Client: The target is a bacterial nucleotidyltransferase domain-containing protein.

Target sequence: MDIESIKNIVAQWADSEPLVTKAYIFGSRARGDYRKDSDLDVAIEIEMEPGDESKLATWLCEKQGLEESLSRLIPYDLQLEYLNGDETPNVLSGVERESRPGKTGQWHK

Starting nanobody: DVQLQASGGGSVQAGGSLRLSCVASQNLSSFANIGWYRQVPGSQRERVALIPGSFIYYAGSVEGRFTISRDNAKNSIYLQMNNLKPEDSAVYYCRARLLQEYWGQGTQVTVSS

A model of the two together, with the target as the first chain:
């Protein structure tokens, strides 16, 4: 499956998920240096569910459902990561290095 | 499709207890999560308690007073609500997540001071 097809799947998935506000493809598949069996790395920003104490709480409550709904759409192992600015510095660094605004793998609502 | 039926609401004095039940149309193990939300008319619906696999979430406003539990044999979850307060008055909905979310009809809880 080529990167453009993956981008379309992730974009449609993110649009179908009310909590997801932004999605980024990063890692080897975004760079183009992946192996056939490489994971798909996706980072997401989310809204906080009303009644939750933080976005992290919402992520921990919803991550399994989000992972399952996206995993069923792709033929690769999924690495779905939570992105919340400087609170997630490793994920932020990976996204900034390997994703660019208006380029590959980025989706906004 | 997934069907959820909530019951057990009613009227109670402050300090009282109620136990809500939600019966699912399929095995509880098939859901990524299942739990309880509540809504006062004119406000956003808010999460109260959730079972997302191996841990349990509670909203801070109910922690220590409410207990969520499950009975896999009956495809049911329960919300034991103790030391109820007037601000707990709301319609309580059960919600389950599979590939998408599913909602029950709701059950009214009214706590009088």
């Amino acid at each position: 499956m080529d990167i453009e097809s993956i981008k379309n799947i992730v974009a449609q998935w993110a649009d179908s998920e009310p909590l997801v506000t932004k999605a980024y493809i990063f890692g080897s598949r975004a760079r183009g240096d992946y192996r056939k069996d490489s994971d798909l790395d996706v980072a997401i920003e989310i809204e906080m569910e009303p009644g939750d104490e933080s976005k992290l709480a919402t992520w921990l409550c919803e991550k399994q459902g989000l992972e399952e709904s996206l995993s069923r759409l792709i033929p690769y192992d999924l690495q779905l990561e939570y992105l919340n600015g400087d609170e997630t510095p490793n994920v932020l660094s990976g996204v900034e290095r390997e994703s660019r605004p208006g380029k590959t793998g980025q989706w906004h609502k | 499709d997934v069907q959820l039926q909530a019951s057990g609401g009613g009227s109670v004095q402050a300090g009282g207890s109620l136990r809500l039940s939600c019966v699912a149309s399929q095995n509880l193990s098939s859901f990524a999560n299942i739990g309880w939300y509540r809504q006062v008319p004119g406000s956003q619906r808010e999460r109260v308690a959730l079972i997302p696999g191996s841990f349990i979430y509670y909203a801070g406003s109910v922690e220590g007073r409410f207990t969520i539990s499950r009975d896999n044999a009956k495809n049911s979850i329960y919300l034991q609500m103790n030391n109820l307060k007037p601000e707990d008055s709301a319609v309580y909905y059960c919600r389950a997540r599979l590939l998408q979310e599913y909602w029950g009809q709701g059950t009214q809880v009214t706590v009088s001071s």

Consultant: Every structure and outcome here reflects a computed view of the interface, not a laboratory measurement.

Client: Numbering sequentially along each chain, what does the binder replacement A32L do?

Consultant: A32, in CDR1, rests against target Q64. With leucine, predicted binding is much weaker. No reliable complex emerges, perhaps because the larger side chain lacks room beside the target helix.

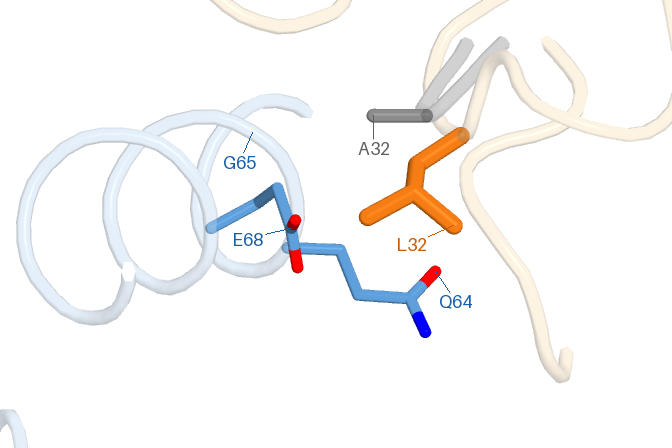
A32L near target Q64, G65 and E68, with the old side chain gray, the new one orange and target residues blue. Only one of the repeated predictions is pictured each time, with dashes for its possible hydrogen bonds; the description keeps to bonds found in a majority of the models.

Client: What about L50I in CDR2?

Consultant: L50 lies against target C61. The variant scores below its parent, the best design so far. Isoleucine still meets C61, but binder Y57 loses its hydrogen bond to the target's G51 backbone. Branching closer to the main chain may shift the neighboring packing.

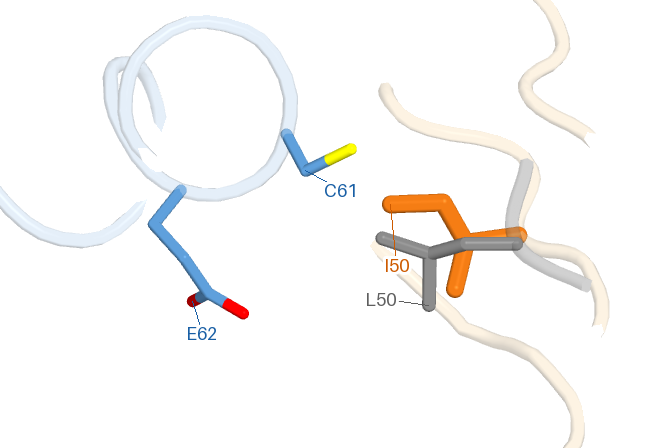
L50I beside target C61 and E62.

Client: And L99G in CDR3?

Consultant: L99 leans on target R72. Removing its side chain is predicted to be neutral, so the parent stays. Glycine only grazes target S69 and R72, and binder R97 loses hydrogen bonds to target G65 and S69, suggesting these contacts are dispensable here.

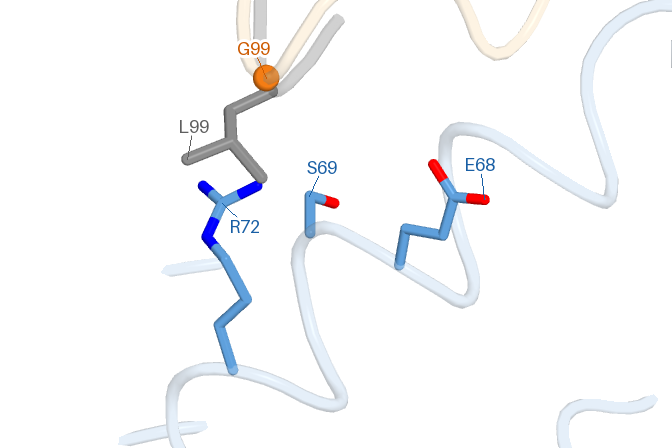
L99G near target E68, S69 and R72.

Client: How do N33S and A59N fare together?

Consultant: N33 in CDR1 hydrogen-bonds to target E62 and the C61 backbone, while A59 in CDR2 brushes target G51 and E53. Predicted affinity rises, and this variant becomes the parent. S33 scarcely reaches C61, and binder Y57 loses its hydrogen bond to target D52, but N59 settles against G51 and hydrogen-bonds to its backbone. That grip on the loop may outweigh the losses, though this variant cannot separate the two replacements.

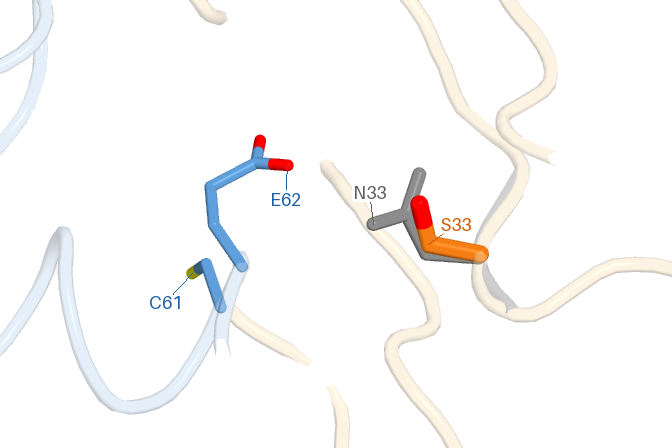
N33S beside target C61 and E62.

Client: What happens with R97Y and L99A, both in CDR3?

Consultant: R97 forms a salt bridge with target E17 and hydrogen bonds to S69 and the G65 backbone; L99 now contacts target E68 and R72. The pair comes out far behind in the prediction, with no dependable binding arrangement. Losing arginine's charge is the likelier cause, given the earlier tolerance for glycine at 99.

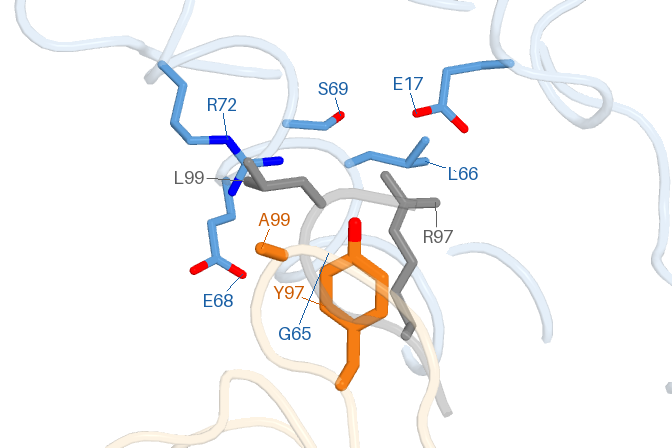
R97Y and L99A near target E17, G65, E68, S69 and R72.

Client: And R97V by itself?

Consultant: This replaces the same arginine that reaches target E17, G65 and S69. Predicted affinity falls sharply, and the binder has no convincing placement. Short, nonpolar valine presumably supplies neither the reach nor the charge to pair with E17.

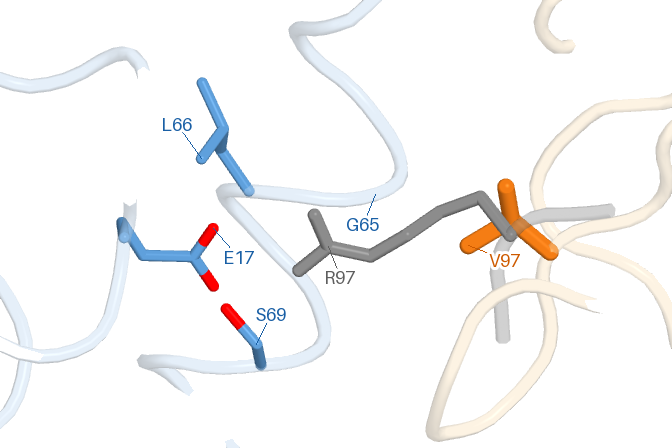
R97V near target E17, G65 and S69.

Client: Suppose A32G, S33H and R97A are combined?

Consultant: A32 contacts target Q64, S33 skims target C61, and R97 pairs with target E17. The combination is predicted to be strongly deleterious. Its structure is too uncertain to read contacts from; losing R97 could suffice, but the CDR1 replacements may contribute.

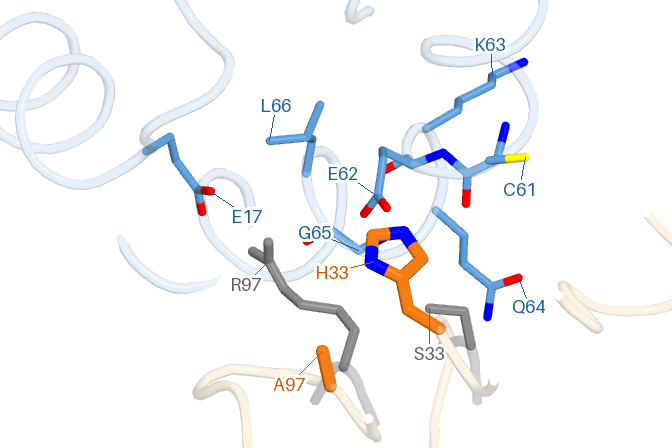
S33H and R97A, laid onto the parent's pose, near target E17, C61, E62 and G65.

Client: What about S29L, N59A and L99G?

Consultant: S29 in CDR1 has no consistent target contact, N59 holds target G51, and L99 meets target E68 and R72. This variant scores far below the parent. L29 stays unengaged, while A59 and G99 make only glancing contact. Binder E46, R47 and Y57 also lose contacts along the target's P50–D52 loop, which points tentatively to N59A.

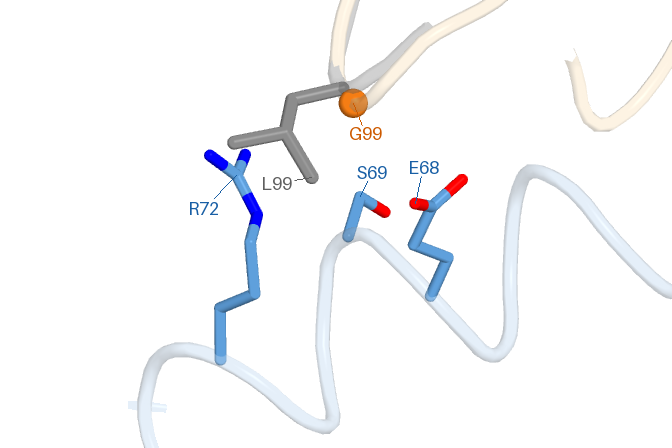
L99G beside target E68, S69 and R72.

Client: What does F55G do in CDR2?

Consultant: F55 sits against target L60. Predicted binding is essentially unchanged, and the parent is kept. Glycine gives up that contact while binder Y57 regains its hydrogen bond to target D52, possibly compensating.

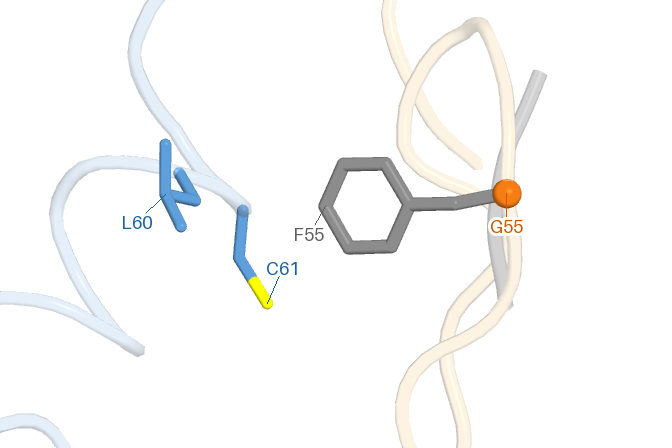
F55G near target L60 and C61.

Client: And A32R with F55W?

Consultant: A32 and F55 touch target Q64 and L60, respectively. Predicted binding is far weaker, with no trustworthy complex. Crowding at 32 would fit the leucine result, although the bulkier tryptophan could also interfere.

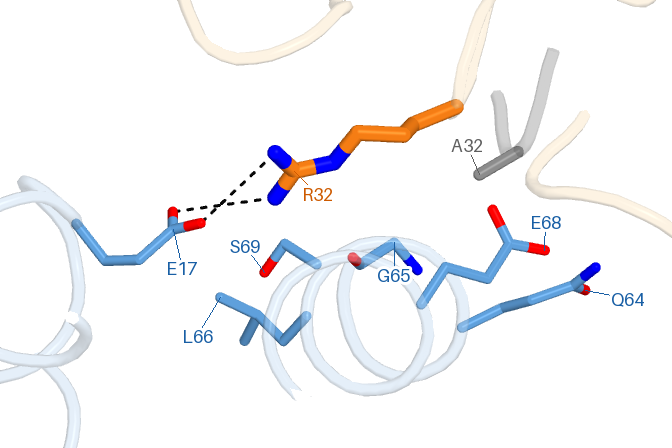
A32R near target Q64, G65 and E68.

Client: How does N59I compare?

Consultant: N59 hydrogen-bonds to the target's G51 backbone. With isoleucine, predicted affinity falls steeply. I59 only brushes target G51 and E53, binder E46 loses its contact with target P50, and binder R47 and Y57 lose hydrogen bonds to that loop's backbone. Asparagine's polar amide seems to seat the loop in a way that isoleucine and alanine cannot.

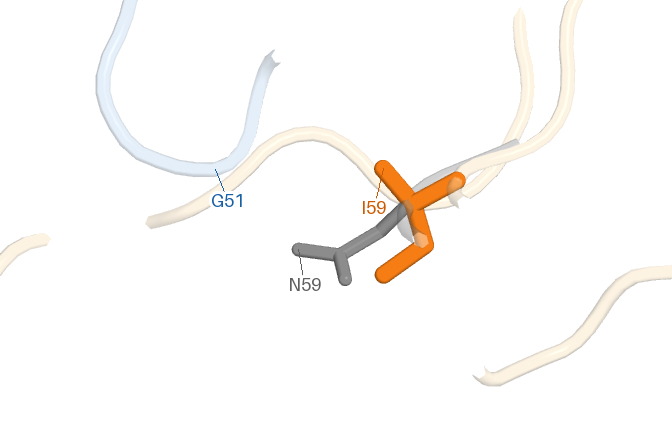
N59I beside target G51.

Client: What about P52S in CDR2?

Consultant: Binder P52 presses against target C61. Serine comes out ahead in the prediction and is carried forward. It lightly touches target L60, C61 and Q64, while binder F55 gains contact with C61. Removing the rigid proline may let CDR2 settle more comfortably against the helix.

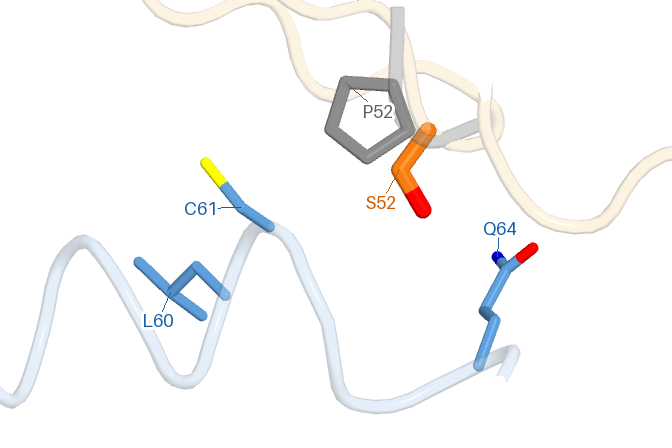
P52S near target L60, C61 and Q64.

Client: And L99Y with Q100R in CDR3?

Consultant: L99 contacts target E68 and R72; Q100 has no regular partner. The variant scores level with the parent and is not retained. Y99 additionally covers target S69, and R100 remains unengaged. Binder G60 gains a backbone hydrogen bond to target E53 while binder Y37 loses contact with target E49, so the changes may cancel.

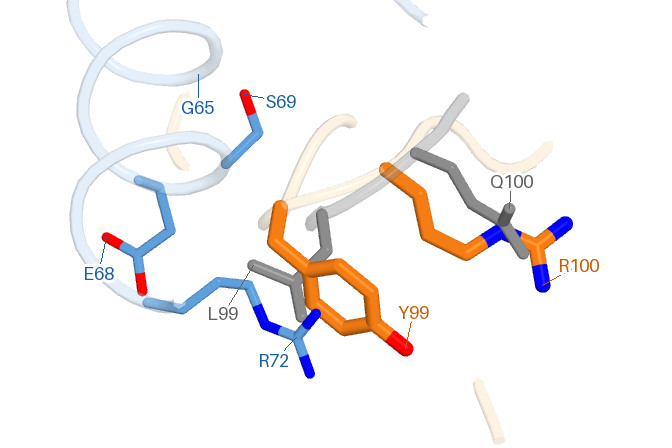
L99Y and Q100R with target E68, S69 and R72.

Client: How about L28I, L98R and Q100R?

Consultant: L28 in CDR1 and Q100 make no lasting target contact, and L98 in CDR3 just grazes target G65 and E68. The set is predicted to be neutral, leaving the parent in place. Only R98 reaches the target, faintly at G65, so these positions are probably peripheral.

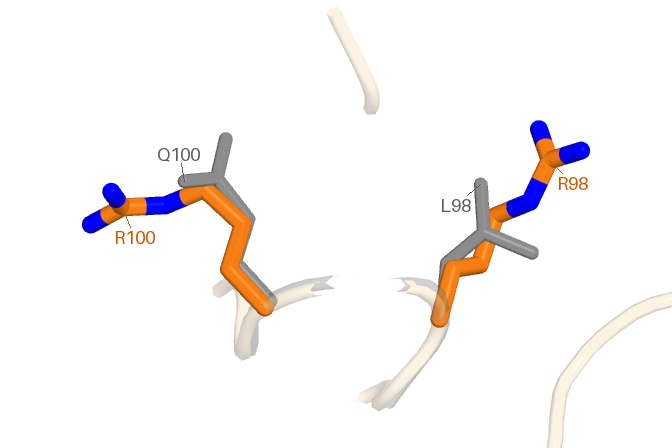
L98R and Q100R, with no target residue close enough to draw.

Client: What do S33Q and G53R do together?

Consultant: Binder S33 and G53, the latter in CDR2, lightly touch target C61 and Q64, respectively. Predicted binding is weaker. Yet Q33 hydrogen-bonds to the target's C61 and E62 backbones, and both binder S54 and the R53 backbone bond to Q64. These added contacts do not explain the decline.

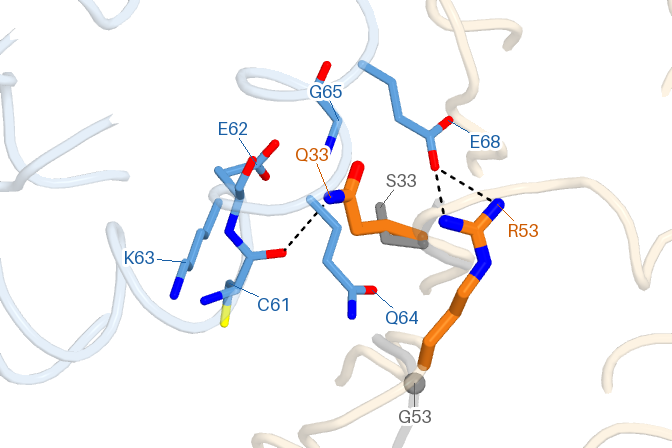
S33Q and G53R near target C61, E62 and Q64.

Client: And Y57S, L98R and L99Y?

Consultant: Y57 in CDR2 hydrogen-bonds to the target's G51 and E53 backbones and lies against its D52, A57 and C61. L98 skims target G65 and E68, and L99 meets E68 and R72. The combination is predicted to be beneficial and becomes the parent. S57 and R98 make only faint contact, Y99 spans target E68, S69 and R72, and binder R97 adds a salt bridge to target E62. Binder N59 and R97 lose their hydrogen bonds to target G51 and S69, respectively, and binder Y37 leaves target E49. Better charge pairing with this acidic surface may outweigh those losses, but no single replacement can take the credit.

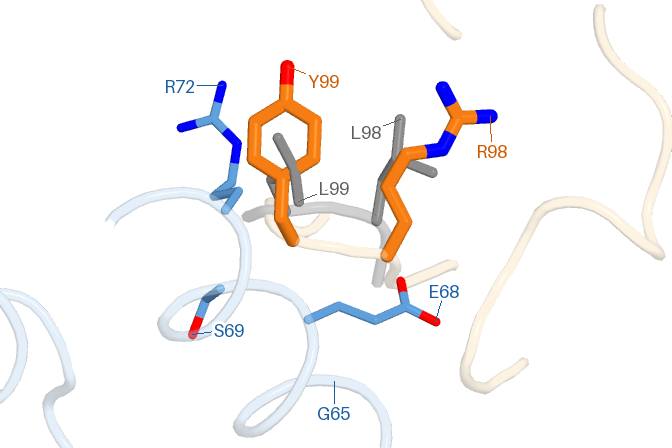
L98R and L99Y near target G65, E68, S69 and R72.

Client: What about A32H, F55Y and N59E?

Consultant: A32 touches target Q64, F55 target L60 and C61, and N59 target G51. The variant scores far below the parent, with no reliable docking arrangement. Crowding at 32 and a negative charge beside the acidic target loop are both plausible causes.

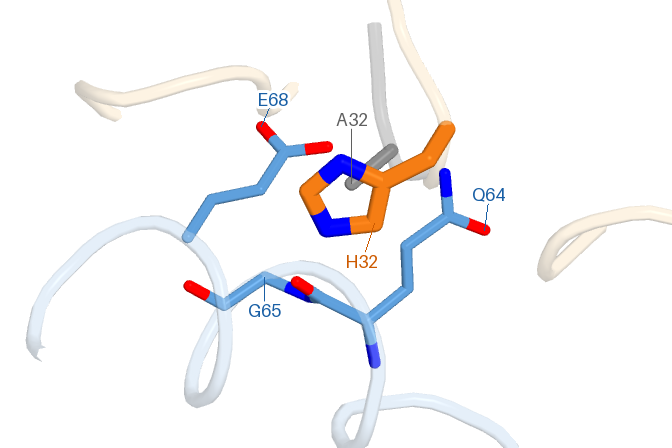
A32H, laid onto the parent's pose, near target Q64, G65 and E68.

Client: Which design is best overall?

Consultant: The one carrying N33S, P52S, Y57S, A59N, L98R and L99Y. Its predicted binding is much stronger than the starting nanobody's, and its interface is modelled with confidence.

Final sequence: DVQLQASGGGSVQAGGSLRLSCVASQNLSSFASIGWYRQVPGSQRERVALISGSFISYNGSVEGRFTISRDNAKNSIYLQMNNLKPEDSAVYYCRARRYQEYWGQGTQVTVSS

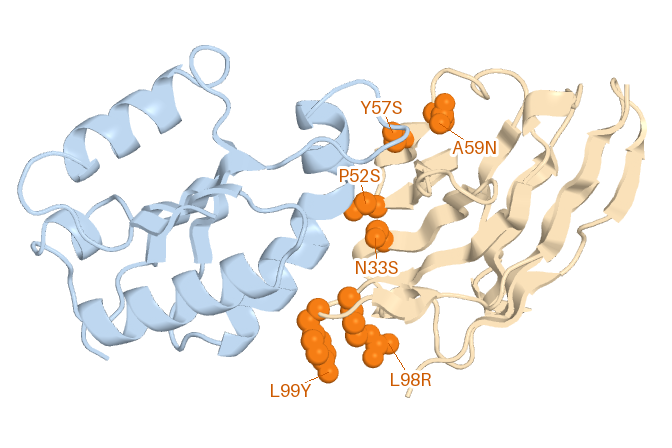
The final complex, with the target pale blue, the binder pale orange and side chains that differ from the start as orange spheres.

Client: What does this target want from a binder?

Consultant: The predictions favor arginines facing its acidic residues: binder R47 pairs with target D52 and E62, binder R95 with E62, and binder R97 with target E17 and E62. Only R97 is varied, and every variant lacking it comes out far behind in the prediction.

Along the target loop, they favor asparagine at binder position 59 against G51, while framework Q44, E46 and R47 hold target P50. Against the helix, they favor small alanine at binder position 32, leucine over isoleucine at 50, and serine over proline at 52. Serines at 33 and 57, arginine at 98 and tyrosine at 99 are supported only in combination.

The predictions argue against bulk at 32, nonpolar replacements at 59 and removing R97's charge. They also caution against simply adding hydrogen bonds, since a variant can gain several and still score below its parent.